# Mutating a helical minibinder against an anti-sigma factor antagonist

The starting design was an 85-residue minibinder that laid two helices across a mostly helical face of its target, an anti-sigma factor antagonist from Phytohabitans. All structures and outcomes described here were computed, not measured.

Target sequence: MTRLTTTVRIGQRYVRLSLAGEIDLSSVDVLLRGQGEALAGAATRRLHGVVVDLDRVTFLDSTGIGVLVGGFREASAAGLTYRLENPHGAVARVLDVSGVLPTLAPPRRAA

Starting binder: SVEELKEEIFEEVFKFSDFVVEALELIMDFKERIKKLENSSEDNKELIEKYEKIIESIYENIEKESEEFVEKLQELWKKIEEEEN

Here is the predicted structure of the unmutated complex.
Amino acid sequence: MTRLTTTVRIGQRYVRLSLAGEIDLSSVDVLLRGQGEALAGAATRRLHGVVVDLDRVTFLDSTGIGVLVGGFREASAAGLTYRLENPHGAVARVLDVSGVLPTLAPPRRAA
Amino acid sequence: SVEELKEEIFEEVFKFSDFVVEALELIMDFKERIKKLENSSEDNKELIEKYEKIIESIYENIEKESEEFVEKLQELWKKIEEEEN
Repeated sequence: MTRLTTTVRIGQRYVRLSLAGEIDLSSVDVLLRGQGEALAGAATRRLHGVVVDLDRVTFLDSTGIGVLVGGFREASAAGLTYRLENPHGAVARVLDVSGVLPTLAPPRRAA
Repeated sequence: SVEELKEEIFEEVFKFSDFVVEALELIMDFKERIKKLENSSEDNKELIEKYEKIIESIYENIEKESEEFVEKLQELWKKIEEEEN
């Protein structure tokens, strides 16, 4: 049974990476791989970037934060935007205390 | 100052991110090496076991660094609370 699943959907301007489940040390390699696919897909298609959808994420620890920040840095190096959407509950609180929300989830949420 | 402490938090997050990503990439490299050895006609059980032990050690290092990272962030936030009071 996989604790984290990733789904990549190619949109008009963004690749959407949808995550479902728990992000911790046991699953964070799944996140890293899916994130790499989304970033490569956006770069190859010359899209604006990647949106990471956290709506179905129920747990996020420090290793997950590390990989998400790494994705932001990789996107920035490639001239792509990188944005988190729909964190809630405990996941939103973890992201808030890490100080990354203003950078990774700016107030104007992707519609 | 609160501003300097927040900058320190940001720097700690980025340092930790670099460590975690590099460690995970190394784990994936060793897993790929194991996959290739398993597909070989040669008996590579001893080498596969060595790579598996290296992977386990990297995971242990990630866990240790993660605990230290969380403790550091908690200390910095505590200092921010003290300065804002």

On the binder's first helix, Ser17 hydrogen-bonded to the backbone of target Gly66 and Gly70, while Phe14 and Asp18 engaged target Arg73. Binder Phe16, Val20, Leu24 and Met28 extended the interface from target Ser62 to Arg33. On the second helix, Tyr59, Ile62 and Glu63 gathered around target Leu25, Phe69 met target Ser62, and Trp77 reached target Val97.

Each mutant was built on and compared with the reference, the best design so far. Only a predicted improvement replaced it.

## S17Y+M28A

The S17Y+M28A mutant was predicted to bind the target far worse. Binder Ser17 had nestled against the target backbone and Met28 against target Arg33, but the mutant could not be placed reliably. Tyrosine may have been too large for the space, although shortening residue 28 could also have contributed.

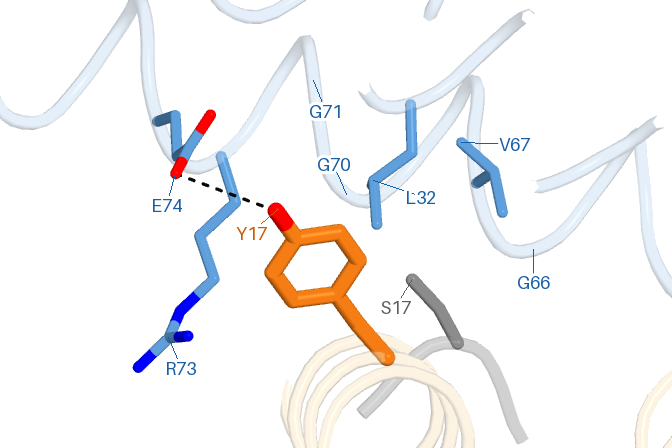
S17Y, with the old side chain in gray, the new in orange, and target residues including Gly66, Gly70 and Arg73 in blue. Throughout, dashed lines are the polar contacts of just the one model drawn; a bond that most other predictions lack is treated as absent in the text.

## E63R+S66A

E63R+S66A was classified computationally as strongly affinity-reducing. Binder Arg63 still lay against target Leu25, and Ala66, like the serine, only grazed target Ser62 and Thr63. Packing against Thr63 passed from binder Val20 to Phe16. These small shifts did not explain so large a loss.

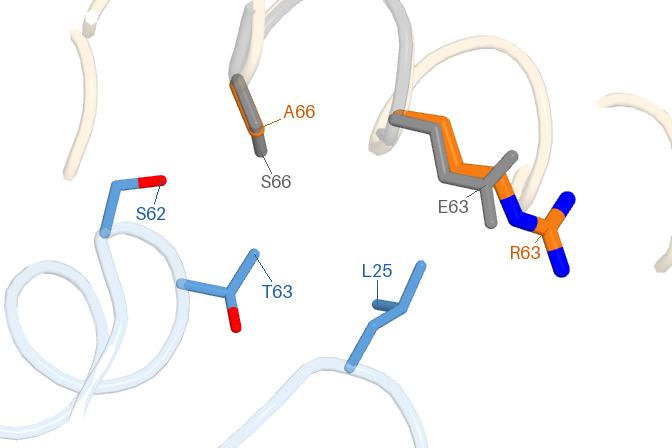
E63R and S66A beside target Leu25, Ser62 and Thr63.

## S41G+W77R

Incorporating S41G+W77R reduced predicted affinity. Binder loop residue 41 had no lasting contact with the target in either form, and Arg77 kept tryptophan's packing and backbone hydrogen bond at target Val97. With those contacts preserved, a more flexible loop or the loss of aromatic bulk were only possible causes.

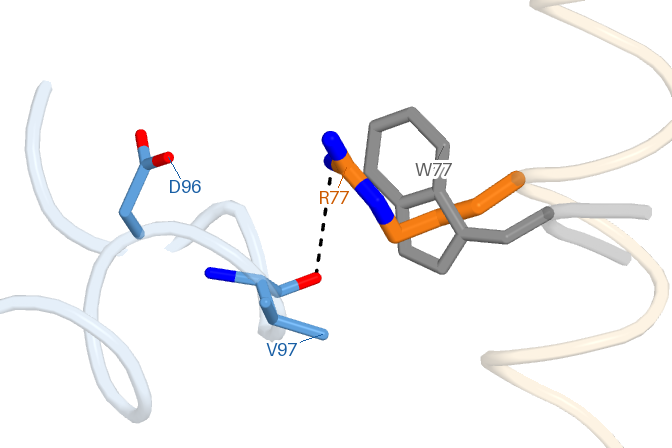
W77R near target Asp96 and Val97.

## F14K+E63A

With F14K+E63A, modelled binding deteriorated sharply versus the reference. Binder Phe14 had covered target Val69 and Arg73, and Glu63 had leaned on target Leu25; the mutant gave no dependable bound structure. Lysine might have repelled Arg73, while alanine offered Leu25 less surface.

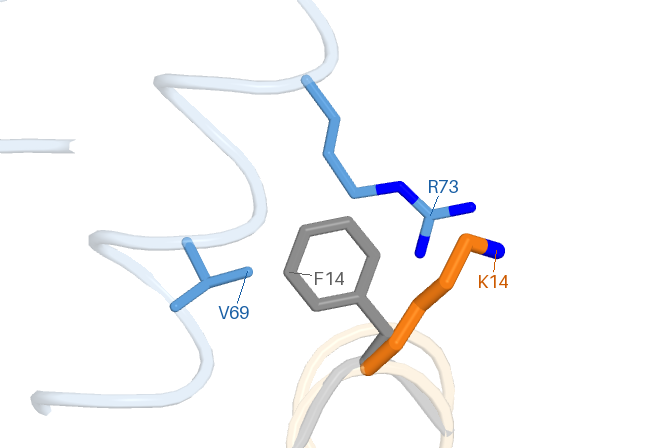
F14K laid onto the earlier design's pose, with target Val69 and Arg73.

## F16L+L73F

Following F16L+L73F, the binder was expected to bind much more weakly. Its Leu16 stayed against target Ser62, and Phe73 turned a marginal contact with target Val97 and Ser98 into fuller packing. Binder Ser66 gained a hydrogen bond to target Ser62, but Trp77 lost its bond to the target Val97 backbone. Added bulk may have disturbed its neighbors.

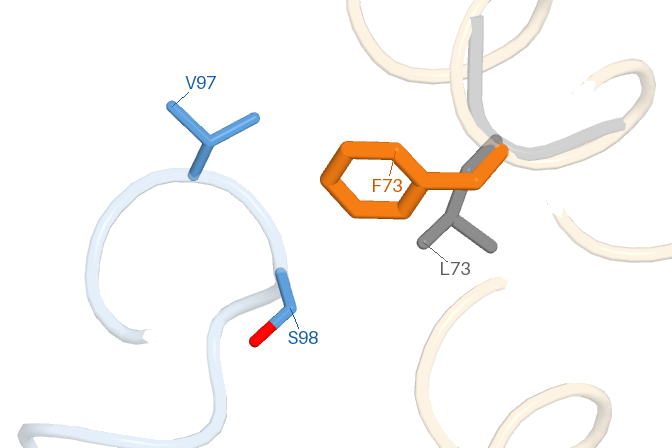
L73F beside target Val97 and Ser98.

## F10H+E63D

Engineering in F10H+E63D made the binder a far looser partner in the prediction. Its Phe10 had brushed target Gly99 and Thr103, whereas His10 brushed only Thr103. Asp63, one methylene shorter than glutamate, scarcely reached target Leu25. Both mutations plausibly removed useful nonpolar surface.

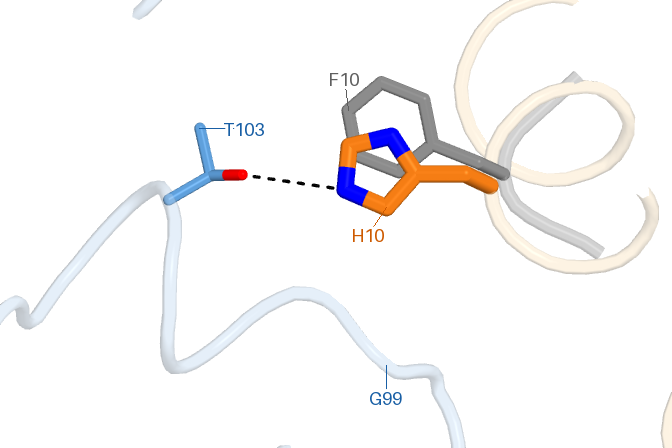
F10H with target Gly99 and Thr103.

## D18E+Y59V

The D18E+Y59V mutant bound worse, according to the computation. Binder Glu18 lost the salt bridge to target Arg73 despite keeping its charge, and Val59 hardly met target Leu25. New contacts from binder Met28 and Ser66 came with losses at Phe14 and Trp77. Side-chain reach may have mattered at either mutated site.

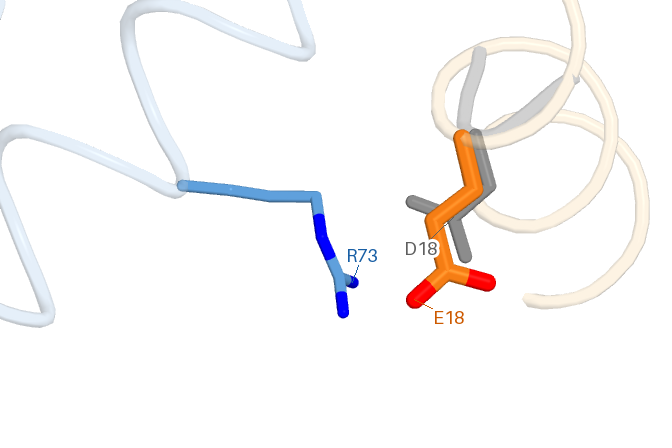
D18E beside target Arg73.

## S17I+S66G

S17I+S66G was predicted to be severely affinity-reducing. No trustworthy arrangement replaced the close fit of binder Ser17 against target Gly66 and Gly70. Isoleucine is branched and lacks serine's hydroxyl, so it probably fitted poorly. Glycine at binder position 66, previously a faint contact, could also have destabilized the second helix.

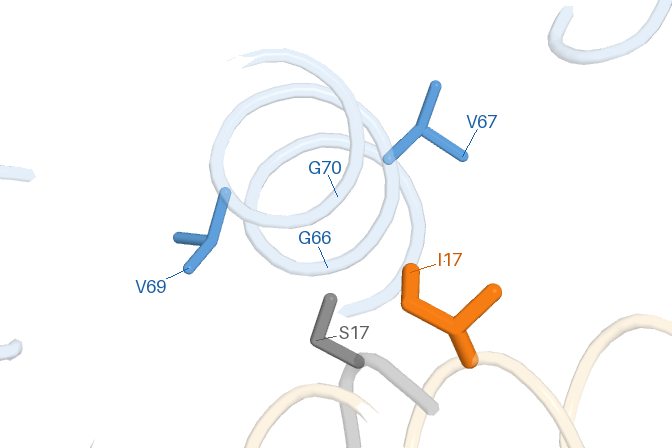
S17I with target Gly66, Val67, Val69 and Gly70.

## S17L+M28D

Introducing S17L+M28D greatly lowered computed affinity. The binding mode again became uncertain, so there was no evidence that binder Asp28 paired with target Arg33, where methionine had packed. Tyrosine, isoleucine and leucine together suggested that binder position 17 needed a small residue, though none was tested alone.

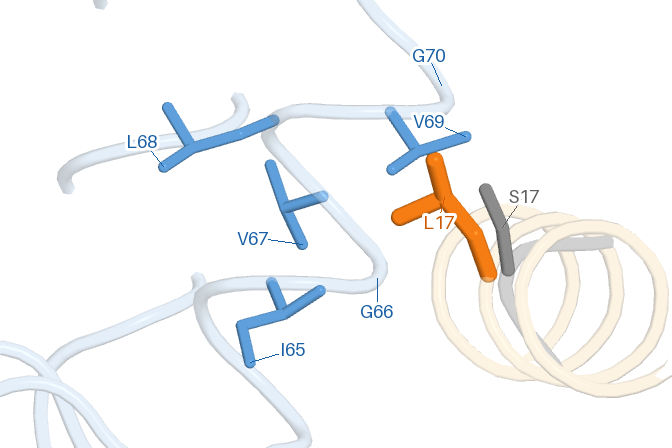
S17L laid onto the earlier design's pose, with target Ile65 through Gly70.

## I9K+E63R

With I9K+E63R, predicted binding improved over the reference, which until then had been the starting design. Binder Ile9 had only skimmed target Ser98; Lys9 packed against it and hydrogen-bonded to the target Val97 backbone, while binder Trp77 gave up its own bond there. Lysine's long chain and terminal donor suit an exposed carbonyl.

Binder Arg63 kept the contact with target Leu25. Its earlier poor showing alongside S66A suggested that the accompanying mutation mattered. Both I9K and E63R were carried forward.

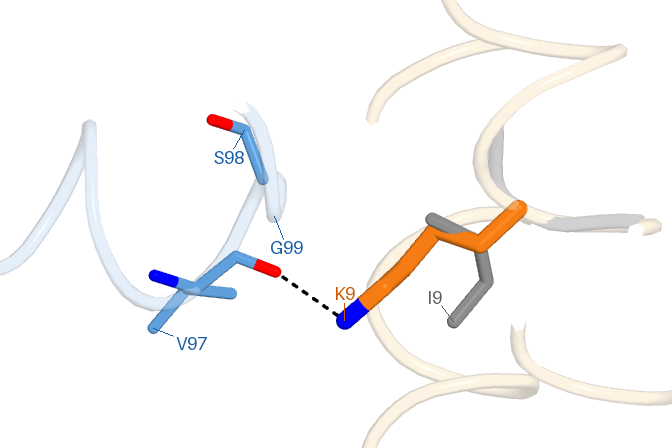
I9K beside target Val97, Ser98 and Gly99.

## E25K+M28L

Following E25K+M28L, the binder was modelled to bind about as strongly as before. Its Leu28 replaced methionine against target Arg33, and residue 25 remained on the fringe of target Leu32. Binder Lys31 gained a salt bridge to target Asp29, and Phe16 reached target Thr63, without an evident net benefit. The reference stayed unchanged.

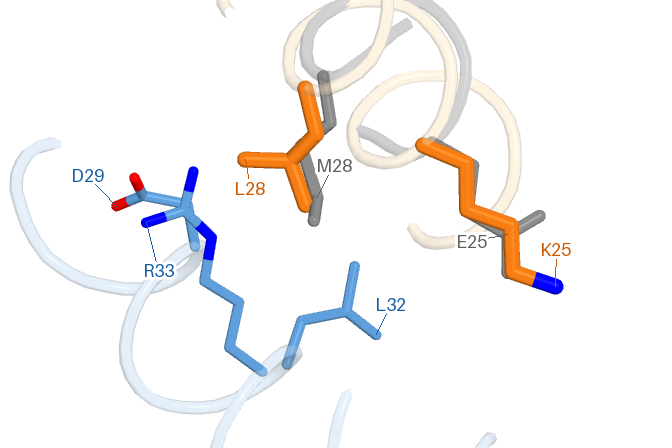
M28L and E25K with target Asp29, Leu32 and Arg33.

## V20A+F69Y

With V20A+F69Y built in, the target was predicted to find the binder a much looser partner. Binder Val20 and Phe69 had covered target Thr63 and Ser62, respectively, and the mutant had no convincing placement. Alanine may have left a cavity, or tyrosine's hydroxyl may have crowded a snug site.

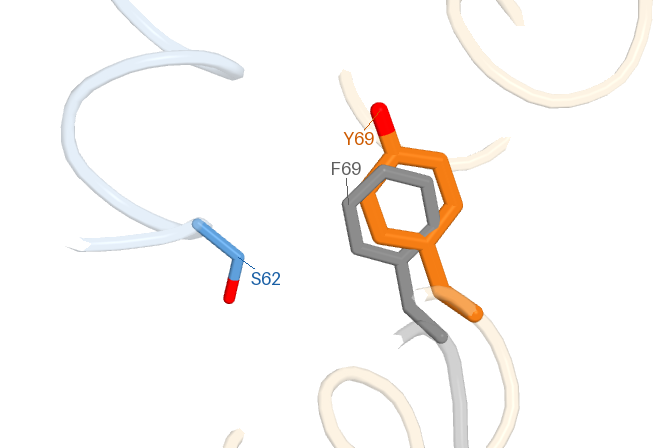
F69Y beside target Ser62.

## L24W+V70S

The L24W+V70S mutant was computed to bind far worse. Binder Trp24 spread beyond target Val28 to Asp29 and Leu32, and Ser70 formed a hydrogen bond to target Ser62. Binder Phe16 also gained packing, but Val20 and Met28 lost their hold on target Thr63 and Arg33. The large ring may have wedged nearby surfaces apart.

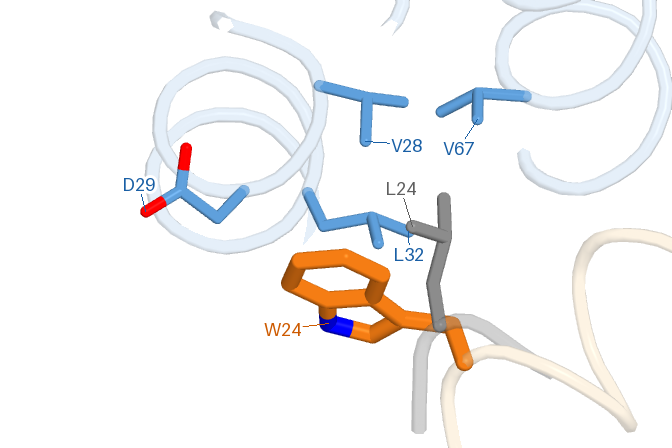
L24W among target Val28, Asp29, Leu32 and Val67.

## Y59K+W77N

Y59K+W77N was classified as affinity-enhancing in the prediction. Binder Lys59 still rested on target Leu25, presumably through its nonpolar stem. Asn77 exchanged tryptophan's packing on target Val97 for a backbone hydrogen bond, a natural role for an amide, and binder Met28 gained contact with target Asp29. Either mutation could have helped, and both entered the reference.

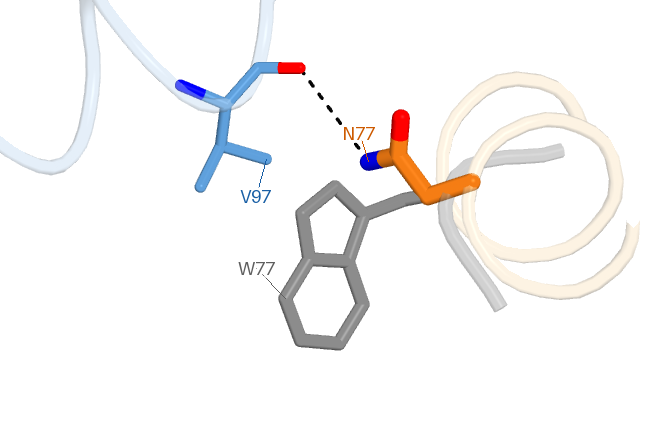
W77N beside target Val97.

## K9Y+R63E

Incorporating K9Y+R63E cut predicted affinity steeply. Binder Tyr9 bonded to the backbone of target Ser98 and Gly99 instead of Val97, and binder Leu73 lost its packing on Ser98. The restored Glu63 still met target Leu25. The shifted bonding or the loss of positive charge may have been responsible, and the reference kept Lys9 and Arg63.

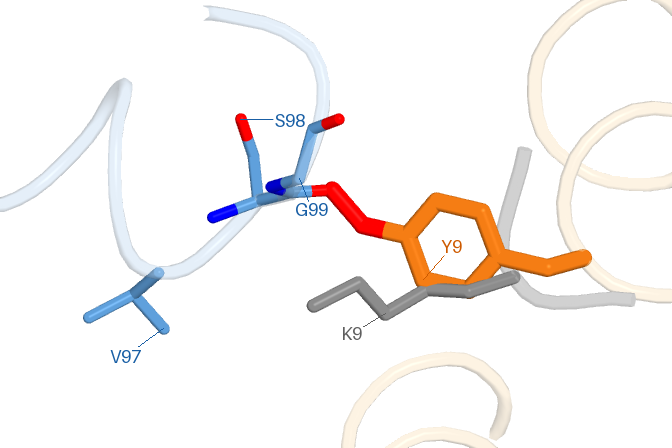
K9Y with target Val97, Ser98 and Gly99.

## F14L+E25K

With F14L+E25K, modelled binding improved over the reference. Binder Leu14 retained packing on target Arg73 but gave up Val69, while residue 25 still only grazed target Leu32. These contacts did not explain the gain. E25K had appeared in a neutral pair, which hinted at a role for F14L without isolating it. Both were kept.

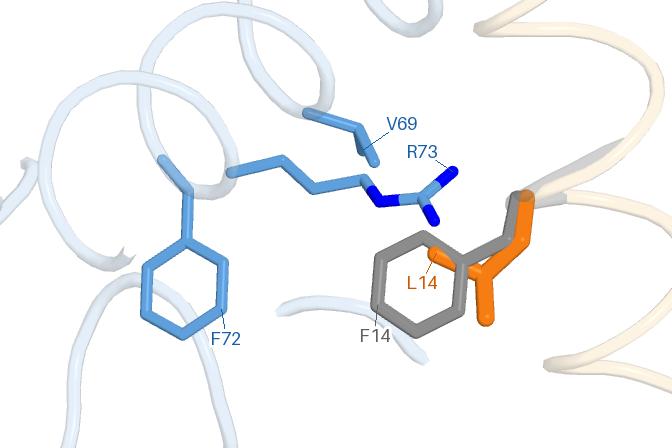
F14L beside target Val69, Phe72 and Arg73.

## The final design and what the target favored

The best design combined I9K+F14L+E25K+Y59K+E63R+W77N. It had a confidently modelled interface and was predicted to bind far better than the start.

Final binder: SVEELKEEKFEEVLKFSDFVVEALKLIMDFKERIKKLENSSEDNKELIEKYEKIIESIKENIRKESEEFVEKLQELNKKIEEEEN

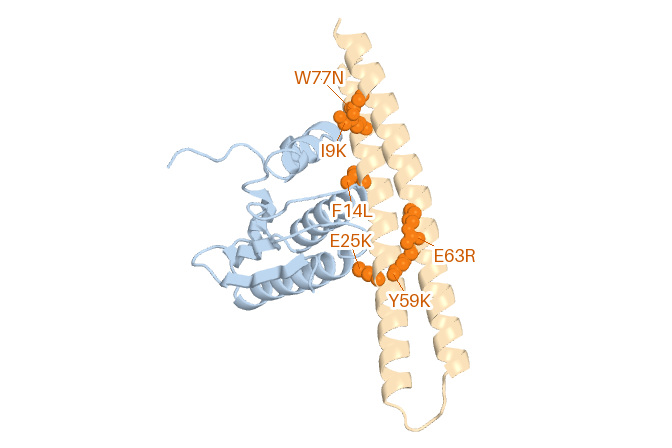
The final complex, with the target in pale blue, the binder in pale orange, and side chains that differ from the start as orange spheres.

The predictions favored a small hydrogen-bonding serine at binder position 17, close against target Gly66 and Gly70, with Asp18 paired to target Arg73. Hydrophobic binder residues surrounded this center: Phe10 and Val13 by target Val100, Leu14 on target Arg73, Phe16, Val20 and Phe69 over target Ser62 and Thr63, and Leu24 and Met28 along the target helix from Val28 to Arg33.

Toward the edges, the predictions favored polar donors, binder Lys9 and Asn77, at the target Val97 backbone. Long, positively charged Lys59 and Arg63 joined binder Ile62 around target Leu25, and binder Lys31 paired with target Asp29.

Because mutations came in pairs, preferences at single positions remained inferences. On that evidence, the binder changes to avoid were bulk at 17, larger side chains at 24, 69 or 73, lysine at 14, tyrosine at 9, and shorter side chains at 20 or 63. Extra contacts alone did not ensure better predicted binding, particularly when existing ones were lost.